The target is a member of the HNH/Endo VII superfamily of nuclease toxins, from Eubacteriales.

Target sequence: MKGYNSDYGGGGNGKAVNGEDYNGAGSKSVGRVDSVNITADVHSVPTTGEPNSVSKNYKDGKLDSERYYDGDGNAYLDIDYSDHGNPKTHPKVPHEHNIWFDNDGGFHRGRDKGINK

Starting minibinder: MKKEEKIFYNVLSDFEDMGKDIKKAISKANKNKDEKEIKKEFEEILKKHNVKMSKTFFKIIFKQILKKIKSQ

Here is the predicted structure of the unmutated complex.
Amino acid sequence: MKGYNSDYGGGGNGKAVNGEDYNGAGSKSVGRVDSVNITADVHSVPTTGEPNSVSKNYKDGKLDSERYYDGDGNAYLDIDYSDHGNPKTHPKVPHEHNIWFDNDGGFHRGRDKGINK
Amino acid sequence: MKKEEKIFYNVLSDFEDMGKDIKKAISKANKNKDEKEIKKEFEEILKKHNVKMSKTFFKIIFKQILKKIKSQ
Repeated sequence: MKGYNSDYGGGGNGKAVNGEDYNGAGSKSVGRVDSVNITADVHSVPTTGEPNSVSKNYKDGKLDSERYYDGDGNAYLDIDYSDHGNPKTHPKVPHEHNIWFDNDGGFHRGRDKGINK
Repeated sequence: MKKEEKIFYNVLSDFEDMGKDIKKAISKANKNKDEKEIKKEFEEILKKHNVKMSKTFFKIIFKQILKKIKSQ
């Protein structure tokens, strides 16, 4: 069973293979991170991306959100650093959302929840 | 501080090791250094740290690098 990213030895608390600290607010939900994509003011971050990567979207010059991709390139976790201006919910930030795909490939994003420390 | 300069310093803070390499490259450059050479060095720093930037983000950071080199 060698060759899967499951024997990686990395992952967990957000340390990238190159030594950068990309640990997503210290979340234990963050797995292996081999690379980082940085964007600005992207409205919709792709639900698939580079295997074992994170997309960091900056808004107004500050880190706004992160989307983490597993070894298959599928998103599995979002971390939000802003409430996106929603006055009704005012969710506490930072917070995380679990992401999963159903058997038909349908994308699902769970409720915001506190960072899994 | 202007928005683009704020972005630059926030990125250097958010990416501590990459930020150190960028600062070092700026401090070693003289203000007459060829812009294409500066761009190549910046791209090599991004590759070293496994960082990819959108075209828009790259332009913002690169413009700040050039500004800092010219102002020393």

Nothing here is measured in a lab: the structures and all effects on binding are model predictions.

## Mutant 1: M18Y+H49K+N50Y+V51K

The binder's M18 and H49 hydrogen-bond to target E20, and H49 also to target N18. Binder N50 touches target S35 and pairs backbones with V36, while binder V51 rests on target I38. What happens with M18Y+H49K+N50Y+V51K?

Result: The mutant is predicted to bind far worse, with no reliable placement on the target. Putting a charged lysine against hydrophobic I38 may contribute, but the four effects cannot be separated here.

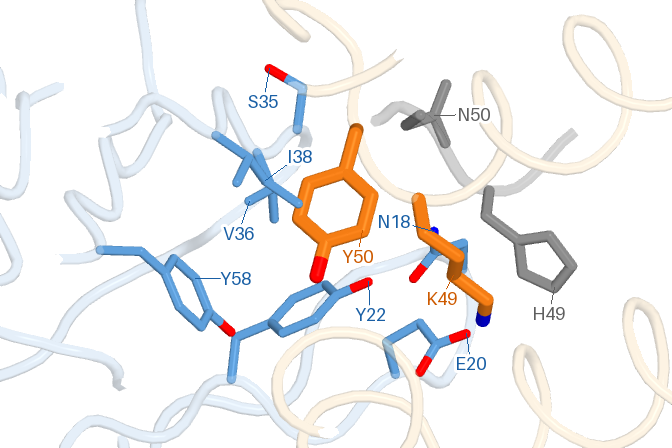
N50Y and H49K overlaid on the earlier pose near target N18, E20, S35 and V36, with old side chains gray, new ones orange and target residues blue. The close-ups each come from a single predicted structure, whose polar contacts are dashed; the text follows the consensus of the predictions, so the two can differ.

## Mutant 2: S54R

Binder S54, in a loop, shares a backbone hydrogen bond with target I38 and touches T39. How does S54R fare?

Result: It is predicted to destabilize the complex, and its pose is uncertain. Arginine offers the same backbone groups, so the likely difficulty is fitting a long, charged side chain where the chains run close together.

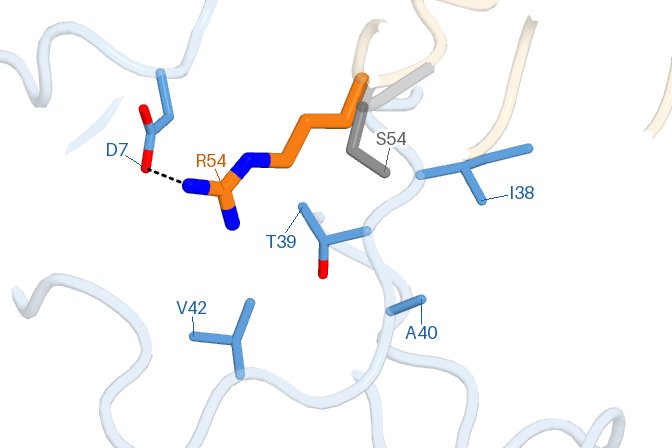
S54R beside target I38, T39 and A40.

## Mutant 3: V11Y

V11, on the binder's first helix, leans against target Y58. What does V11Y do?

Result: Predicted binding is worse, and no dependable bound structure emerges. Aromatic rings can stack, but a space that suits valine may be too tight for tyrosine.

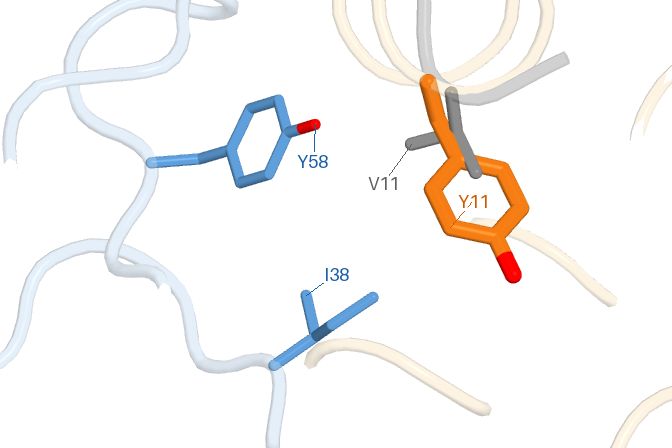
V11Y with target I38 and Y58.

## Mutant 4: N50Q

Binder N50 lies against target S35 and hydrogen-bonds, backbone to backbone, with V36. Does lengthening it with N50Q matter?

Result: Predicted binding is about the same, so N50 stays. Glutamine keeps those contacts, which fits a position that works mainly through its backbone.

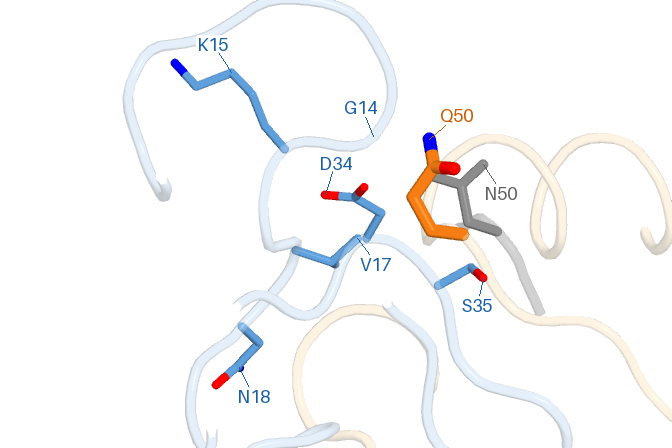
N50Q near target N18, D34 and S35.

## Mutant 5: F57Y

F57, on the binder's fourth helix, contacts target I38, T39, A40 and Y58. What comes of adding a hydroxyl with F57Y?

Result: The substitution is predicted to destabilize the complex severely, leaving no trustworthy pose. This largely nonpolar site may have neither room nor a hydrogen-bond partner for the hydroxyl.

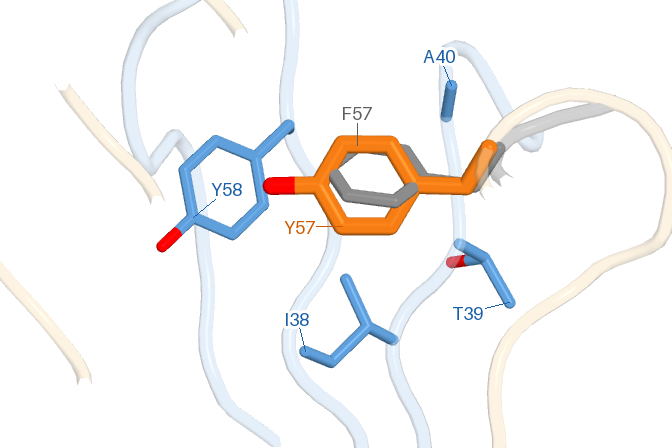
F57Y overlaid on the earlier pose among target I38, T39, A40 and Y58.

## Mutant 6: D14F+D17E+M53D+F57W

Binder D14 hydrogen-bonds to target Y58, and binder D17 has a backbone hydrogen bond with target E20 despite their like charges. Binder M53 and F57 both touch target I38. How does D14F+D17E+M53D+F57W compare?

Result: It is predicted to bind far worse and cannot be placed reliably. A charge beside I38, a larger ring at 57 and the loss of D14's hydrogen-bonding group are all plausible causes, none isolated.

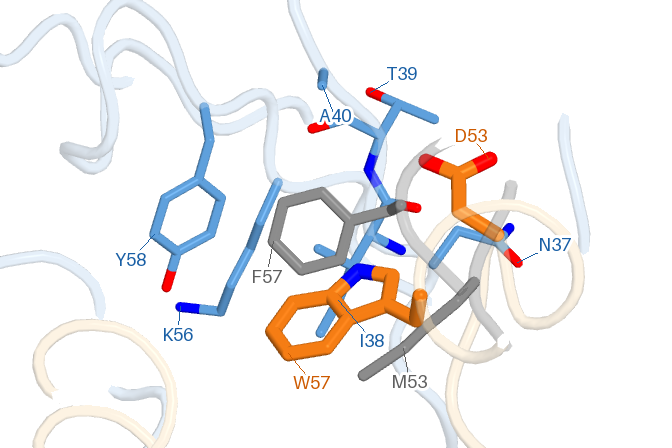
F57W and M53D overlaid on the earlier pose near target N37, I38, A40 and Y58.

## Mutant 7: M18Y

Binder M18, in the second helix, meets target E20 through a backbone hydrogen bond. What does M18Y do alone?

Result: Predicted binding is far worse, with no settled pose. This substitution could thus account for mutant 1, though its companions there may also do harm. The backbone contact does not explain the loss.

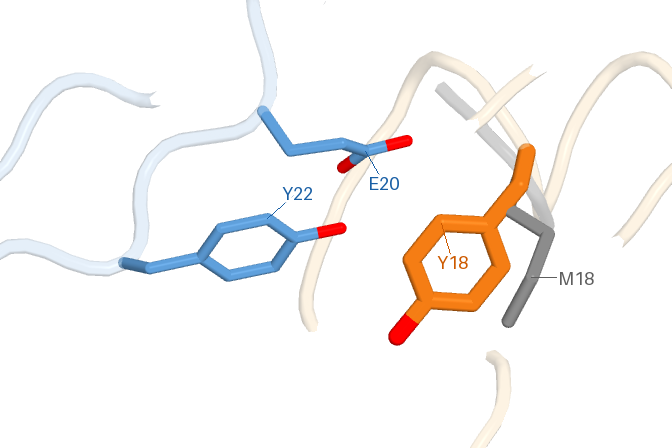
M18Y overlaid on the earlier pose beside target E20 and Y22.

## Mutant 8: S13K

The starting design is still the current lead, and its S13, in the first helix, makes no lasting contact with the target. Does S13K change anything?

Result: The mutant is predicted to bind better and becomes the current lead. K13 has no steady target partner either, so contacts do not explain the gain. Lysine favors helices more than serine does and may steady this one.

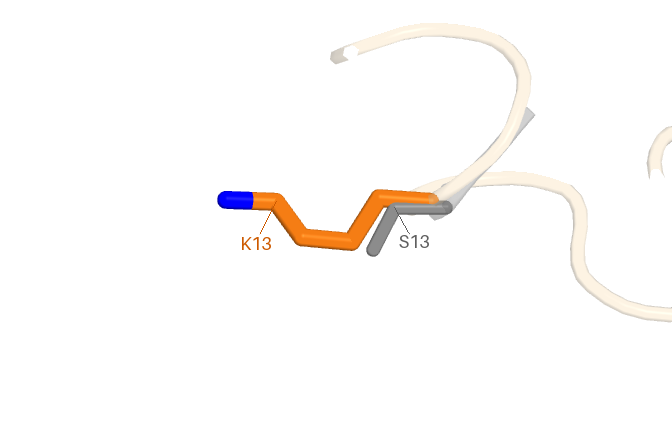
S13K, with no target residue close enough to draw.

## Mutant 9: F57A

The ring of binder F57 sits against target I38, T39, A40 and Y58. What happens when F57A cuts it back to a methyl group?

Result: The substitution is predicted to stabilize the complex greatly, and it joins S13K in the current lead. A57 still touches I38 and T39. Elsewhere, binder V11 now reaches target I38, and binder K6 no longer sits against the like-charged target K62.

Phenylalanine probably keeps the binder from seating well, which would also explain why the larger tyrosine fares badly. A residue can touch many neighbors and still be too big for its place.

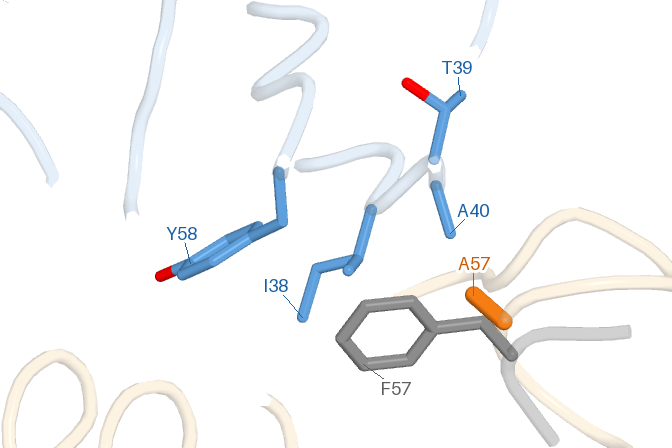
F57A with target I38, T39, A40 and Y58.

## Mutant 10: K6M+I7F+E16P+T56K

In the current lead, K6 and I7 both touch target G61, E16 has no steady target contact, and T56 only grazes target A40. What is the effect of K6M+I7F+E16P+T56K?

Result: This mutant is predicted to bind better, and all four substitutions carry forward. Binder M6 lies against target K62, and binder F7 spreads across target I38, A40, Y58 and G61. Binder K56 touches target A40 and forms a salt bridge with D41, while binder P16 has no steady partner.

F7 may fill some of the space vacated at position 57, and methionine can rest on a lysine without repelling it. Those changes or the salt bridge could supply the gain, but none is tested alone.

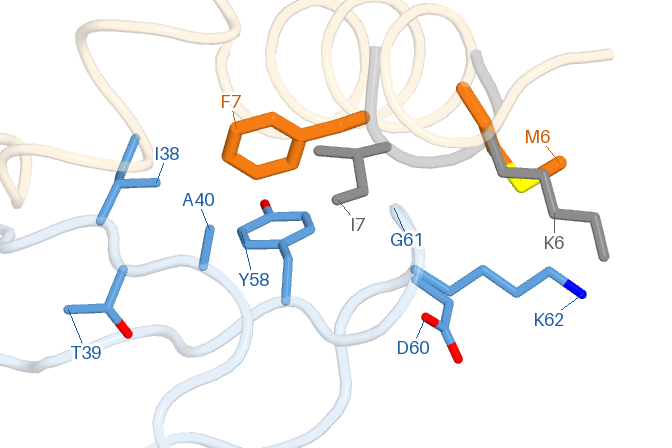
I7F and K6M near target I38, A40, Y58, G61 and K62.

## Mutant 11: N10Y+H49L+V51W+M53E

Binder N10 hydrogen-bonds to the backbone of target G61, and binder H49 now has a backbone hydrogen bond with target Y22. On the binder's strand, V51 and M53 contact target I38. How does N10Y+H49L+V51W+M53E fare?

Result: The combination is predicted to destabilize the complex sharply and is dropped. Without a reliable pose the cause is uncertain, but as in mutants 1 and 6, a charge replaces a hydrophobic neighbor of I38. The new rings could also crowd the interface.

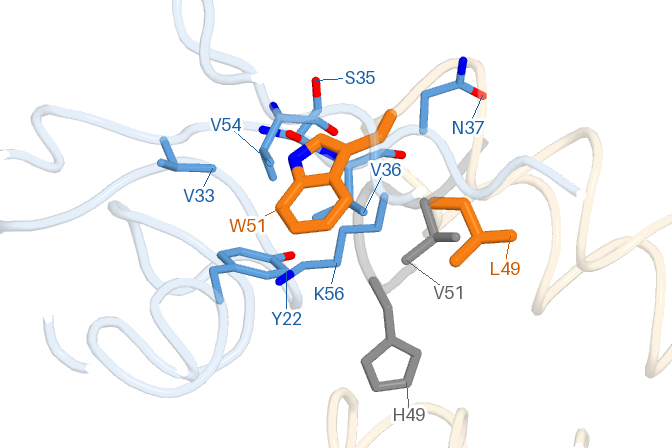
V51W and H49L overlaid on the earlier pose near target Y22, S35 and V36.

## Mutant 12: F15L

From a binder loop, F15 reaches target Y22, V36, I38 and K56. What does the smaller side chain of F15L do?

Result: Predicted binding is essentially unchanged, and F15 stays. Leucine keeps Y22, V36 and I38 but loses target K56. Binder V11 and V51 slip off I38, while binder M6 gains target G61. Hydrophobic character may matter more here than the ring itself.

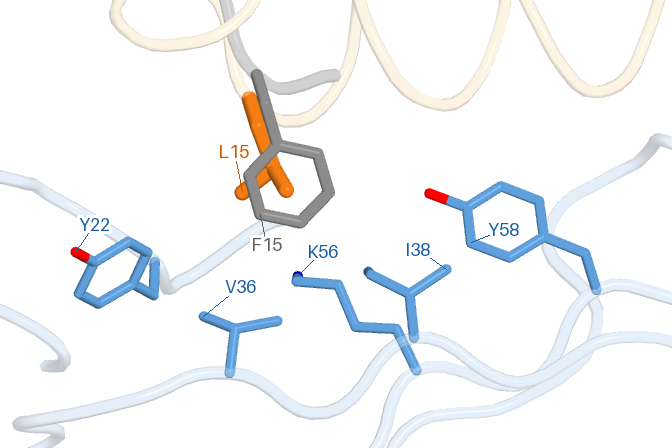
F15L with target Y22, V36, I38 and K56.

## Mutant 13: D17G

In the current lead, D17 of the second helix has no consistent target contact. Does removing its side chain with D17G matter?

Result: The mutant is predicted to bind about as well and is not kept. G17 makes a backbone hydrogen bond with target E20, but glycine's flexibility in a helix may offset any benefit.

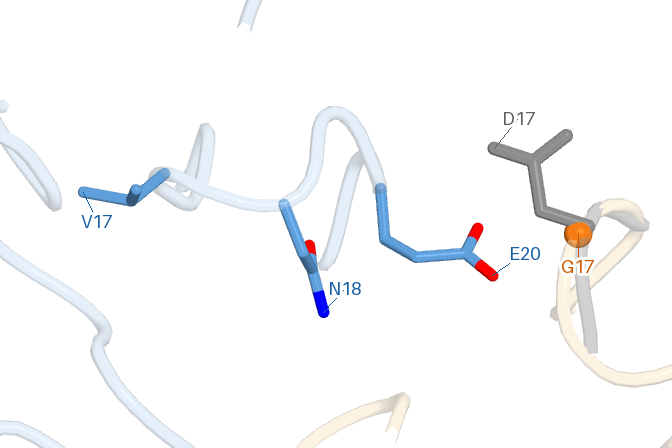
D17G near target V17, N18 and E20.

## Mutant 14: K52A

K52, on the binder's strand, pairs its backbone with target V36 and I38 and forms a salt bridge with target E50. What follows from K52A?

Result: The predicted stability of the complex holds level, and K52 remains. Alanine loses the salt bridge but preserves the backbone hydrogen bonds, suggesting that strand pairing is this position's main job.

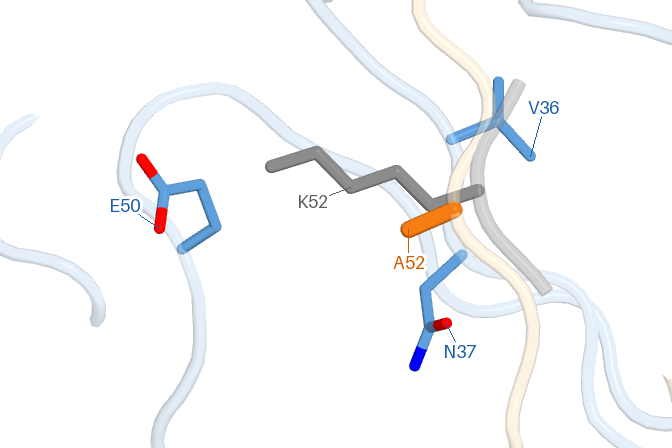
K52A beside target V36, N37 and E50.

## Mutant 15: N50H

Binder N50 still touches target S35 and bonds to the backbone of V36. How does the ring introduced by N50H fit?

Result: Predicted binding is much the same, and the current lead stands. Histidine makes the same contacts as asparagine and glutamine, again pointing to the backbone.

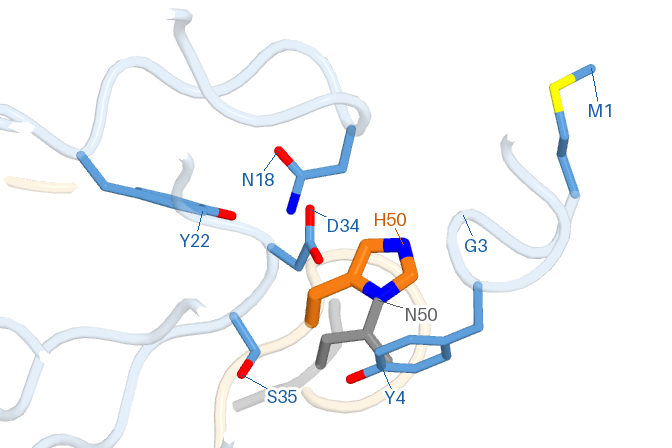
N50H near target Y22, D34 and S35.

## Mutant 16: D14Q

Binder D14 hydrogen-bonds to target Y58 from the first helix. What does the longer, neutral side chain of D14Q do?

Result: The substitution is predicted to be roughly neutral and is not adopted. Q14 gives up the hydrogen bond and rests against target K56 instead. Either the exchange is even or neither contact contributes much.

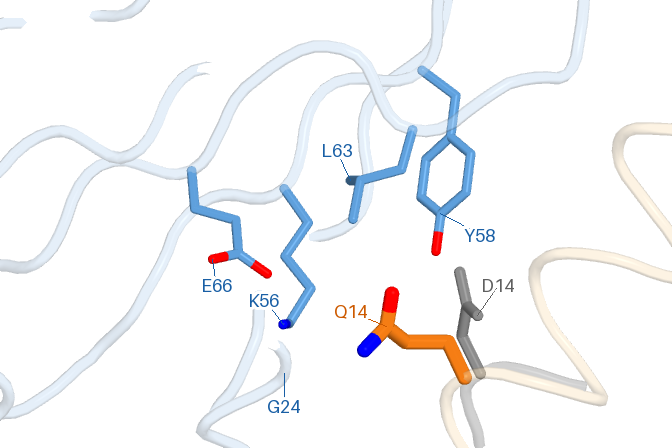
D14Q with target K56, Y58 and L63.

## Mutant 17: I60L

Binder I60, in the fourth helix, just brushes target A40. Does reshaping it with I60L make a difference?

Result: The mutant is predicted to bind about equally well, so I60 stays. Leucine also only skims A40, as expected for a similar side chain at the edge of the interface.

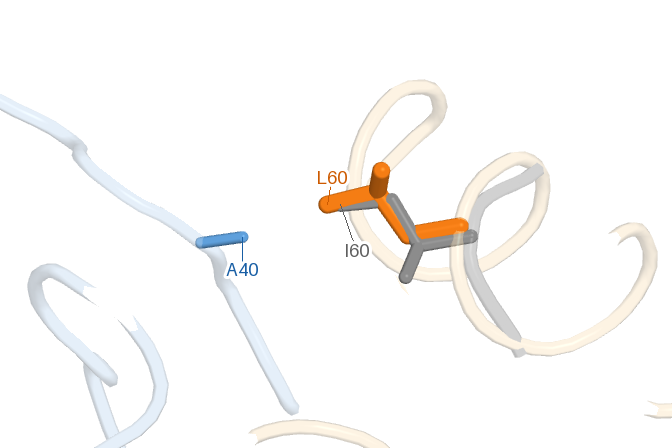
I60L beside target A40.

## The best design

The best design overall is mutant 10, which carries K6M+I7F+S13K+E16P+T56K+F57A and is predicted to bind far better than the start, with a confidently modelled interface.

Final sequence: MKKEEMFFYNVLKDFPDMGKDIKKAISKANKNKDEKEIKKEFEEILKKHNVKMSKKAFKIIFKQILKKIKSQ

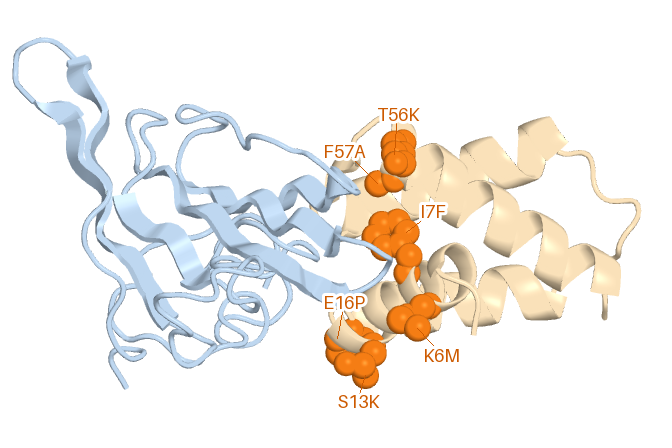
The final complex, with the target pale blue, the binder pale orange and side chains that differ from the start as orange spheres.

## What this target wants

The predictions favor a binder that pairs its backbone with the target strand from V36 to I38 and surrounds I38 with hydrophobic side chains. Binder positions 50, 52 and 54 supply the pairing. Position 50 tolerates glutamine or histidine and 52 tolerates alanine, while 54 does better with serine than arginine.

The hydrophobic cover comes from binder F7, V11, F15, V51, M53 and A57, and size matters. The clearest gain is a small residue at 57. Valine beats tyrosine at 11, and either phenylalanine or leucine serves at 15. A ring at 7, methionine at 6 and a lysine at 56 facing target D41 are favored as a group, along with proline at 16.

Around this core, binder N10 hydrogen-bonds to target G61 and binder K3 forms a salt bridge with target D60, though neither is tested alone. The polar side-chain contacts of binder D14 and K52 appear replaceable, and lysine at 13 helps without a steady contact.

The predictions disfavor aromatic rings at binder position 57 and tyrosine at 18. Charges at 51 or 53 also look best avoided, although that evidence comes only from mutants with several substitutions.